Side-chain replacements in a minibinder against S100-A12

The starting design is an 87-residue minibinder with three helices, modelled against a helix and the adjoining loop of protein S100-A12.

Target sequence: MTKLEDHLEGIINIFHQYSVRVGHFDTLNKRELKQLITKELPKTLQNTKDQPTIDKIFQDLDADKDGAVSFEEFVVLVSRVLKTAHIDIHKE

Starting binder sequence: SEERKEELRRLLKILYNDFDELIKKEAEKEGLSPKEVEEMLRGRENYISSIAEAAMSTKSPAIFERYKRMVRNLIRIVREVIEELSQ

This is the structural model for those sequences.
């Protein structure tokens, strides 16, 4: 298993830590998403300059408005956080 | 091989039983209705059936081992959540 594959599996496993609890096992409701963001993302990566609430993050990710965030939709959040972290590393 | 397929069947049975335990603990904590519990259980059954079908249809040992790894990861995660809820 490559280092990159290991890290990708780690992201999937973190998603499942919260998604297996209530509702569909492979989606996040708003509470589960809040728990994931609060426990797994440090405040410096949660949105230090743009302060949307968890409610707004959930609404943005829940593209089909079914009240649950799928893994595909969660990947959008991961992409945003990863871009923020990369930009922060290169800041003066 | 038939031995590897039997091992996967055992893991899937374990995963189902662990899902059932987790759902019962969440139902008690969250006050879920019997309908909500049944819907959750049905979803996990459908998922397990889907995994079994996909894994049994592949001819690739590497893809089969990937399914087993995924099932083992889920078992570990579900048990970690069960332990957390028991505190």
């Amino acid at each position: 298993m490559t280092k990159l594959e290991d890290h990708l599996e780690g992201i999937i496993n973190i998603f499942h830590q919260y998604s297996v609890r209530v509702g569909h096992f492979d989606t996040l409701n708003k509470r589960e998403l809040k728990q994931l963001i609060t426990k797994e993302l440090p405040k410096t990566l949660q949105n230090t300059k743009d302060q949307p609430t968890i409610d707004k993050i959930f609404q943005d990710l829940d593209a089909d408005k079914d009240g649950a965030v799928s893994f595909e939709e969660f990947v959008v959040l991961v992409s945003r956080v990863l871009k923020t972290a990369h930009i922060d590393i290169h800041k003066e | 091989s038939e031995e590897r397929k039997e091992e996967l069947r055992r893991l899937l049975k374990i995963l189902y039983n662990d899902f059932d335990e987790l759902i019962k603990k969440e139902a008690e904590k969250e006050g879920l209705s019997p309908k909500e519990v049944e819907e959750m259980l049905r979803g996990r059954e459908n998922y397990i059936s889907s995994i079994a079908e996909a894994a049994m249809s592949t001819k690739s040992p590497a893809i089969f081992e990937r399914y087993k790894r995924m099932v083992r990861n889920l078992i570990r995660i579900v048990r970690e959540v069960i332990e957390e809820l028991s505190q």

The binder's third helix lies along the target helix, running from target Glu9 past Asn13, His16, Gln17 and Val20 to Arg21. Its first and second helices meet the end of that helix and the loop beyond, including target Val22, Gly23 and Phe25. All structures and binding changes described here come from computation, and none has been observed experimentally.

Each variant is made from, and compared with, the best design so far, called the baseline. Its replacements are dropped unless it becomes the new baseline. Residues belong to the binder unless assigned to the target.

1. Glu26→Ile/Val78→Ser/Glu80→Asn. Glu26, in the first helix, rests against target Arg21 and Val22; in the third, Val78 covers target Val20 and Glu80 grazes target Gln17. Predicted affinity decreases sharply, and no reliable binding arrangement emerges. A plausible cause is the small, polar serine, which would be a poor partner for the nonpolar target Val20.

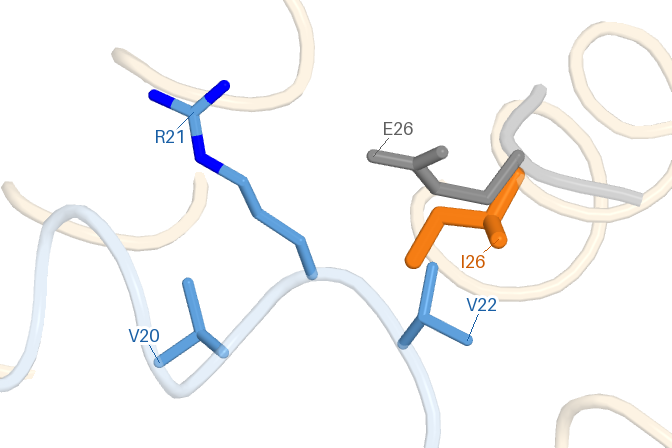
Glu26→Ile, laid onto the baseline's pose near target Val20, Arg21 and Val22, with the old side chain gray, the new one orange and target residues blue. Only one of the repeated predictions is pictured each time, with dashes for its possible hydrogen bonds; the text follows the consensus of the predictions, so the two can differ.

2. Arg76→Val/Val78→Gln/Glu84→Tyr. All three lie in the third helix, where Arg76 brushes target Asn13, Val78 meets target Val20, and Glu84 forms salt bridges with target Arg21 and Lys39. The variant is predicted to bind far worse, and its position on the target is uncertain. Glutamine brings a polar amide to a hydrophobic contact and tyrosine removes a complementary charge, so either could be responsible.

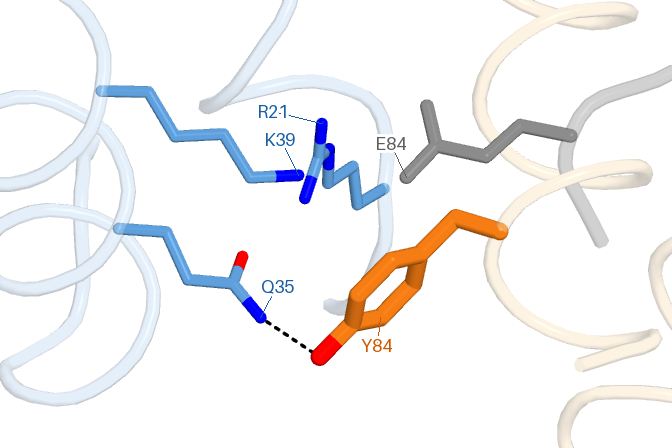
Glu84→Tyr with target Arg21, Gln35 and Lys39.

3. Arg69→Lys/Arg76→Gln/Glu84→Lys. Arg69, in the third helix, lies against target Glu9 and pairs with its charge. Arg76 only skims target Asn13, while Glu84 pairs with target Arg21 and Lys39. The combination is predicted to weaken binding greatly and yields no dependable complex. Lys84 would face positive charges like its own, and Lys69, though still positive, lacks arginine's reach and broad hydrogen-bonding group.

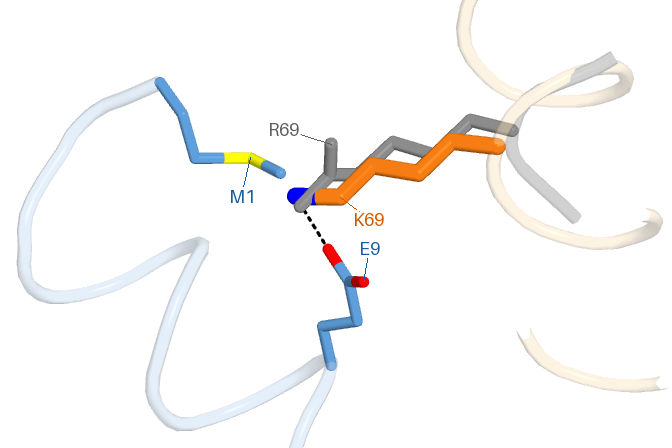
Arg69→Lys with target Met1 and Glu9.

4. Tyr47→Phe/Ala62→Glu/Asn73→Ser. Tyr47, in the second helix, leans on target Phe25. In the third, Ala62 has no lasting target contact and Asn73 hydrogen-bonds to target Glu9. Predicted affinity decreases. Phe47 touches target Phe25 and Asp26, but Ser73 loses the hydrogen bond and Glu62 sits near the likewise negative target Glu5. Although Arg66 gains a salt bridge to target Glu5, several first-helix contacts disappear. Repulsion and the missing hydrogen bond are the likelier costs.

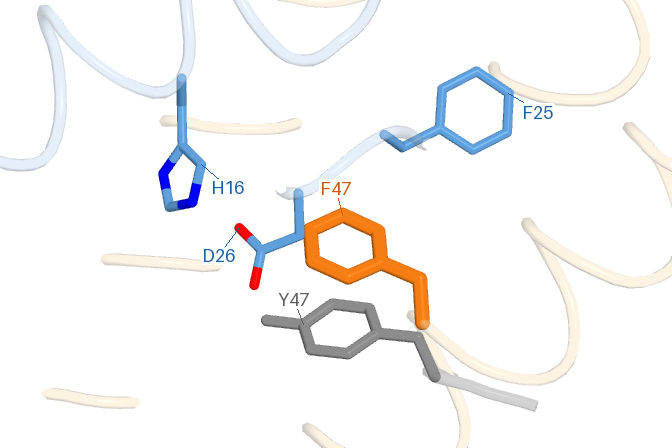
Tyr47→Phe with target His16, Phe25 and Asp26.

5. Glu26→Ala/Glu30→Ala/Arg69→Ala. Glu26 contacts target Arg21 and Val22, Glu30 in the first helix forms a salt bridge with target Arg31, and Arg69 forms one with target Glu9. These replacements are predicted to diminish binding severely, leaving no trustworthy placement. Alanine is too short for these interactions and has no charge. Losing the pairing with target Glu9 may matter most, although this variant cannot separate the effects.

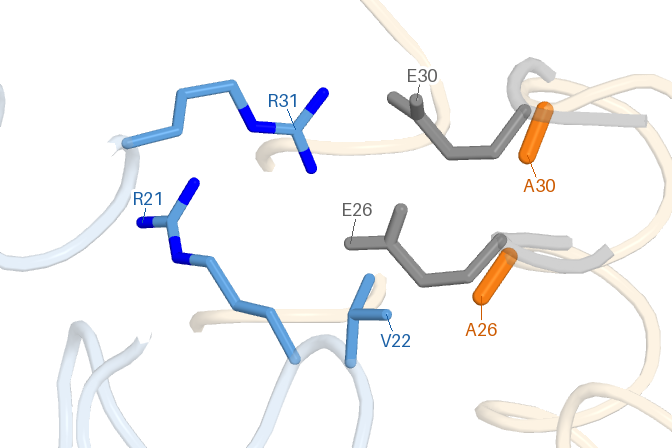
Glu26→Ala and Glu30→Ala, laid onto the baseline's pose near target Arg21, Val22 and Arg31.

6. Ile77→Met/Glu80→Asn/Glu84→Ile. Ile77 sits at the centre of the helix-to-helix contact, against target Asn13, His16 and Gln17. Glu80 lightly touches target Gln17, and Glu84 pairs with target Arg21 and Lys39. The variant is predicted to bind much worse and cannot be placed with confidence. Flexible methionine may fill the central site less well than branched isoleucine, and Ile84 cannot form salt bridges.

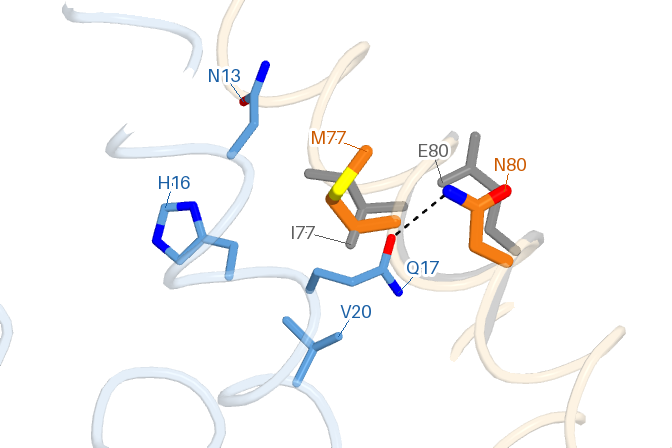
Ile77→Met and Glu80→Asn with target Asn13, His16, Gln17 and Val20.

7. Glu26→Leu/Ser49→Ala/Ser60→Asp. Glu26 lies against target Arg21 and Val22, whereas Ser49 in the second helix and Ser60 in a loop make no persistent target contact. The set is predicted to weaken binding. Leu26 retains only target Arg21, and the other new residues stay clear of the target. Glu84 loses its salt bridge to target Lys39 while Arg66 gains one to target Glu5. These mixed changes offer no clear explanation.

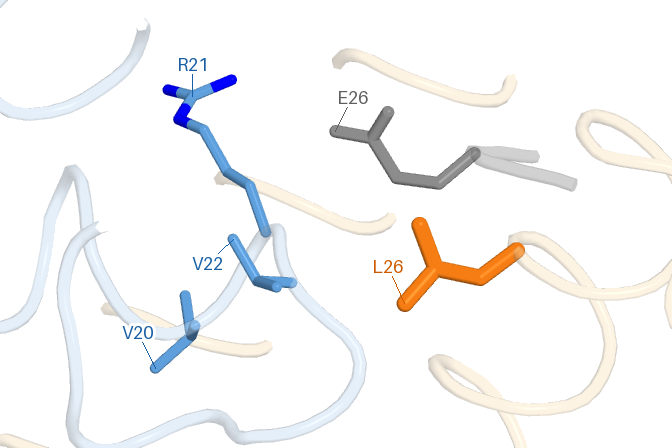
Glu26→Leu with target Val20, Arg21 and Val22.

8. Glu2→Pro/Leu41→Arg/Ser49→Gly. Glu2 is at the start of the first helix, the others are in the second, and none regularly touches the target. Predicted affinity increases, and this variant becomes the baseline. The new residues also lie outside the interface, so contacts do not explain the gain. An indirect effect on the binder's fold is possible; proline, for instance, is often well accommodated where a helix begins.

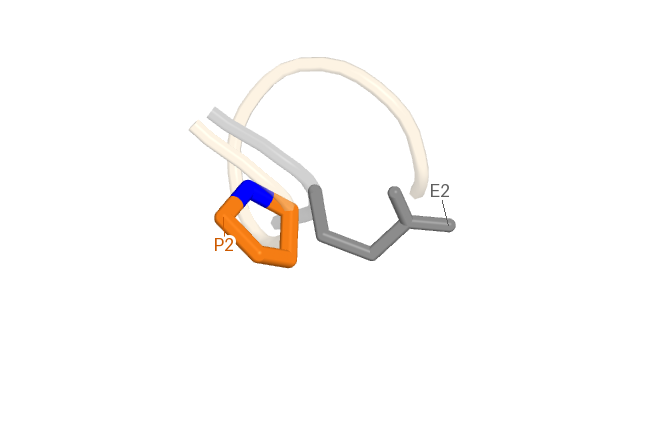
Glu2→Pro, with no target residue near enough to be drawn.

9. Glu26→Ile/Tyr47→Phe/Val78→Ile. The original residues contact target Arg21 and Val22, target Phe25, and target Val20, respectively. Predicted affinity is essentially unchanged, and the baseline stands. Ile26 keeps target Arg21, Phe47 reaches target Phe25 and Asp26, and Ile78 only grazes target Val20. Ile23 and Met40 gain contact with target Phe25, while Met40 leaves target Val22 and Arg44 loses its hydrogen bonds to the target backbone. Gains and losses may offset each other.

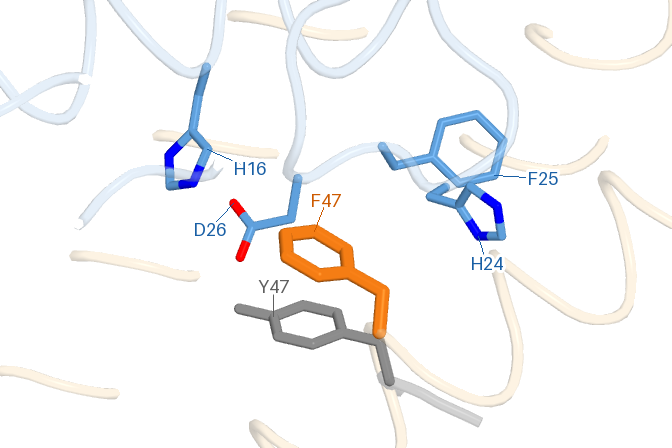
Tyr47→Phe with target His16, His24, Phe25 and Asp26.

10. Leu22→Ile/Asn73→Ser/Arg76→His. Leu22, in the first helix, covers target Val20. Asn73 hydrogen-bonds to target Glu9 and rests on target Asn13, which Arg76 brushes. A large decrease in predicted affinity follows. Ile22 touches target Val20 and Arg21, Ser73 hydrogen-bonds to target Asn13 instead, and His76 makes no stable contact. The unchanged Arg69 also loses its salt bridge, suggesting that release of target Glu9 is the main cost.

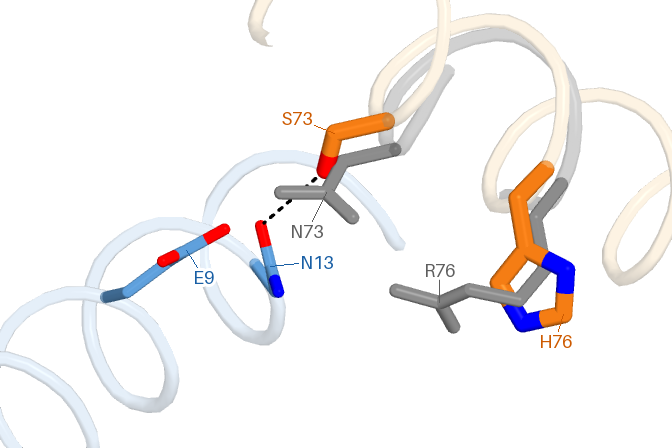
Asn73→Ser and Arg76→His with target Glu9 and Asn13.

11. Glu26→Lys/Arg44→Gln/Val81→Leu. Glu26 meets target Arg21 and Val22. Arg44, in the second helix, hydrogen-bonds to the backbone of target Val20 and Gly23 and lies on target Phe25. Val81, in the third, contacts target Gln17 and Arg21. The variant is predicted to bind far worse. Lys26 hydrogen-bonds to the backbone of target Arg21, Gln44 scarcely reaches target Phe25, and Leu81 shifts to target Val20 and Arg21. Leu22 loses target Val20, perhaps crowded out by the larger leucine, and a positive charge beside target Arg21 may add to the cost.

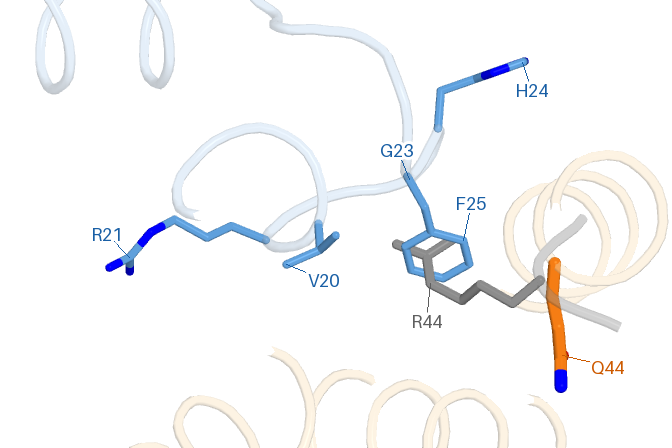
Arg44→Gln with target Val20, Arg21, Gly23, His24 and Phe25.

12. Glu30→Asp/Leu32→Met/Arg69→Gly. Glu30 pairs with target Arg31, the loop residue Leu32 touches target Val22, and Arg69 pairs with target Glu9. Together the replacements are predicted to diminish binding greatly, and no convincing complex forms. Aspartate and methionine broadly preserve the original chemistry. Glycine is the stronger suspect, since it removes the salt bridge and tends to destabilize helices.

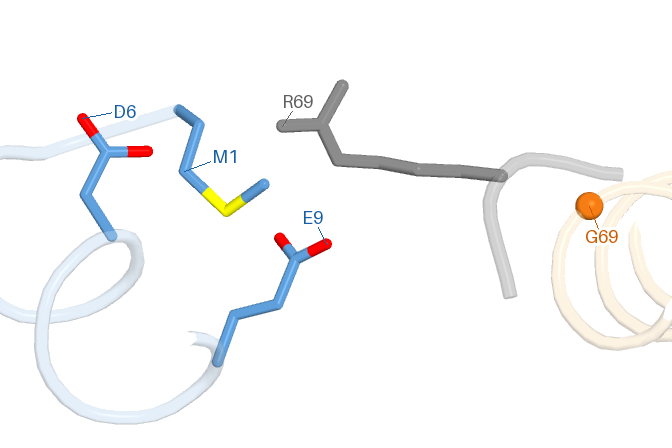
Arg69→Gly with target Met1, Asp6 and Glu9.

13. Phe19→Leu/Asn73→Met/Val78→Ala. Phe19, in the first helix, makes glancing contact with target Val20 and Phe25. Asn73 engages target Glu9 and Asn13, and Val78 covers target Val20. Predicted affinity decreases steeply, with the binder's placement unresolved. Methionine cannot donate a side-chain hydrogen bond to target Glu9 and alanine offers target Val20 less surface, making these the more probable causes.

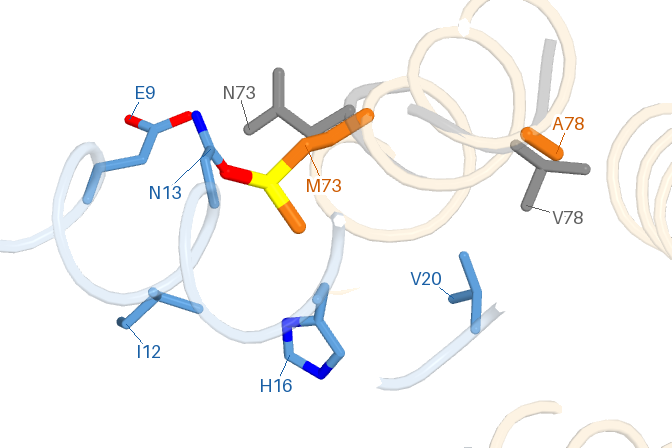
Asn73→Met and Val78→Ala with target Glu9, Ile12, Asn13, His16 and Val20.

14. Asn73→Thr/Ile77→Lys/Glu84→Tyr. Along the third helix, Asn73 bonds to target Glu9, Ile77 nestles among target Asn13, His16 and Gln17, and Glu84 pairs with target Arg21. The variant is predicted to bind much worse, without a reliable orientation. Each replacement could contribute: threonine has less reach, lysine brings a charge into a closely packed site, and tyrosine gives up the salt bridge.

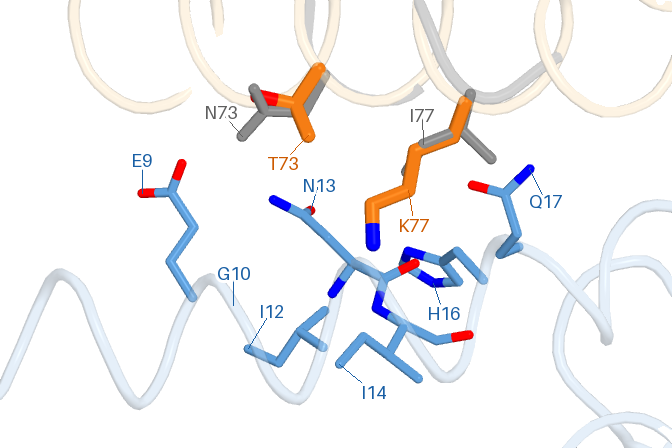
Ile77→Lys and Asn73→Thr, laid onto the baseline's pose along a target stretch that includes Glu9, Asn13, His16 and Gln17.

15. Leu22→Ile/Met40→Lys/Arg69→Gln. Leu22 contacts target Val20, Met40 in the second helix lies over target Val22 and Gly23, and Arg69 pairs with target Glu9. This set is predicted to weaken binding severely and gives no credible bound structure. Neutral glutamine cannot keep the salt bridge, and lysine probably suits the nonpolar part of the target loop poorly.

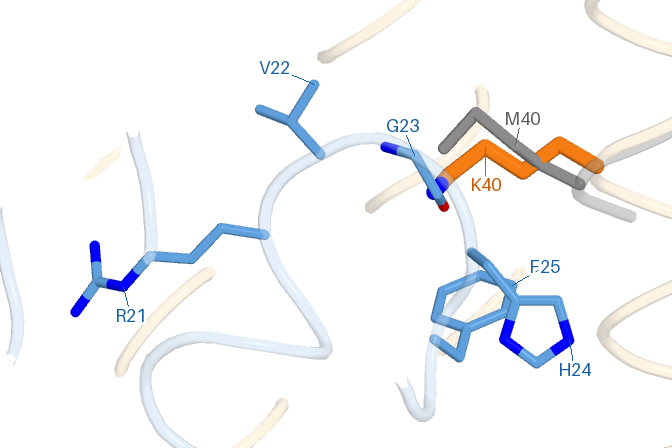
Met40→Lys with the target segment from Arg21 to Phe25.

16. Glu3→Ser/Glu26→Ile/Met70→Gln. Glu3 in the first helix and Met70 in the third have no sustained target contact, while Glu26 rests on target Arg21 and Val22. The combination is predicted to boost binding and becomes the baseline. Ser3 and Gln70 remain off the interface, and Ile26 touches target Arg21. Ile77 and Val81 gain target Val20 and Arg44 adds a hydrogen bond to the backbone of target Val22, though Met40 loses that residue and Val81 loses target Gln17. Fuller burial of target Val20 may help, but Ile26 cannot take the credit alone, having also appeared in variants 1 and 9.

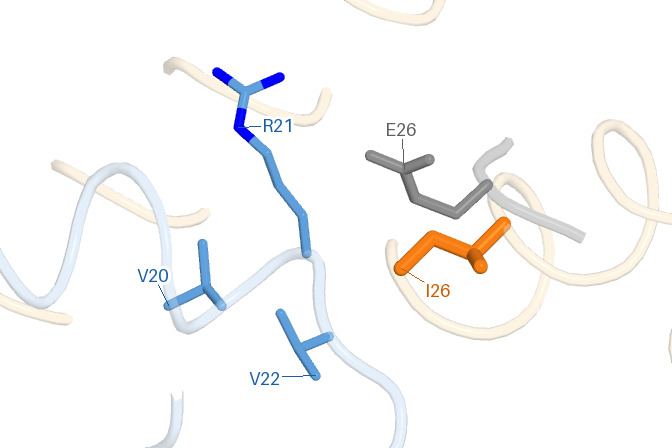
Glu26→Ile with target Val20, Arg21 and Val22.

17. Phe19→Leu/Glu30→Ala/Tyr47→Phe. Phe19 and Tyr47 both lie against target Phe25, and Glu30 forms its salt bridge with target Arg31. The variant is predicted to strengthen binding and is adopted as the baseline. Leu19 keeps target Phe25, Phe47 touches target Phe25 and Asp26, and Ile23 and Met40 join them around the target's aromatic ring. Ala30 leaves the interface and Arg44 loses its backbone hydrogen bonds. The hydrophobic cluster may outweigh these losses, although similar packing brought no net gain in variant 9.

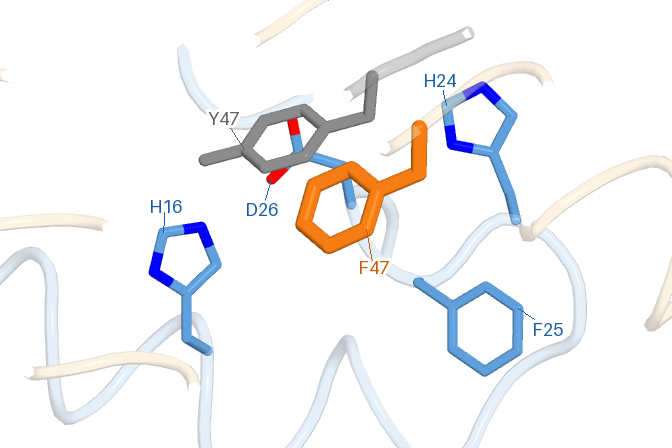
Tyr47→Phe with target His16, His24, Phe25 and Asp26.

18. Ile23→Val/Arg69→Asn/Ile77→Thr. Ile23, in the first helix, contacts target Phe25. Arg69 touches target Met1 and pairs with target Glu9, and Ile77 meets target Asn13, His16 and Gln17. Predicted affinity decreases sharply. Val23 keeps its contact, but Asn69 offers target Glu9 only a hydrogen bond and Thr77 loses target Asn13. New contacts from Arg44 to target Phe25 and Glu80 to target Gln17 apparently cannot offset the lost charge pair and reduced central packing.

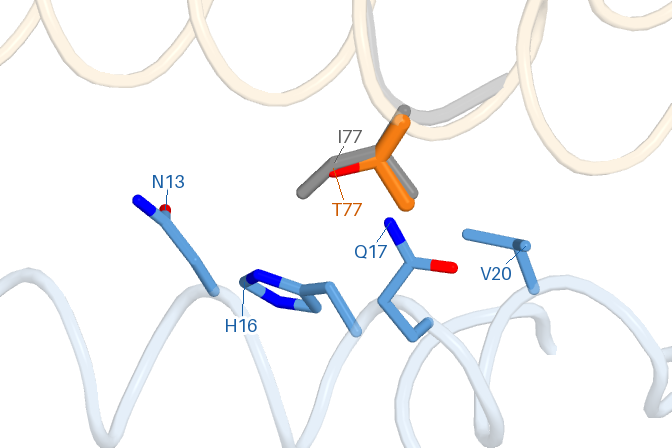
Ile77→Thr with target Asn13, His16, Gln17 and Val20.

The best design overall is variant 17, which also carries the replacements of variants 8 and 16. It is predicted to bind far better than the starting design, and its interface is modelled with confidence.

Final binder sequence: SPSRKEELRRLLKILYNDLDELIKKIAEKAGLSPKEVEEMRRGRENFIGSIAEAAMSTKSPAIFERYKRQVRNLIRIVREVIEELSQ

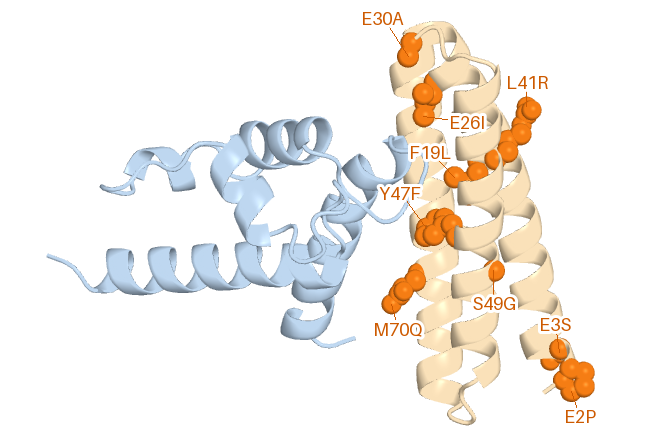
The whole final complex, with the target pale blue, the binder pale orange and side chains that differ from the start as orange spheres.

Because replacements always came in groups, the needs of individual positions are inferred. The predictions favor a third helix with complementary polar groups at both ends: Arg69 and Asn73 for target Glu9, and Glu84 for target Arg21. Between them, they favor hydrophobic side chains, with Leu74 on target His16, Ile77 against target Asn13, His16 and Gln17, Val78 and the first helix's Leu22 on target Val20, and Val81 and Ile26 along target Arg21. At the loop, the favored design surrounds target Phe25 with nonpolar Leu19, Ile23, Met40 and Phe47. The Glu30 salt bridge and the Arg44 backbone hydrogen bonds appear dispensable in that setting, and Arg66 pairs with target Glu5, though it also does so in variants predicted to bind worse.

Every variant that replaces Arg69, Asn73, Ile77 or Glu84 is predicted to bind worse, even with similar residues. The predictions likewise disfavor small or polar side chains at position 78, lysine against the nonpolar part of the target loop, and like charges near target Glu5 or Arg21.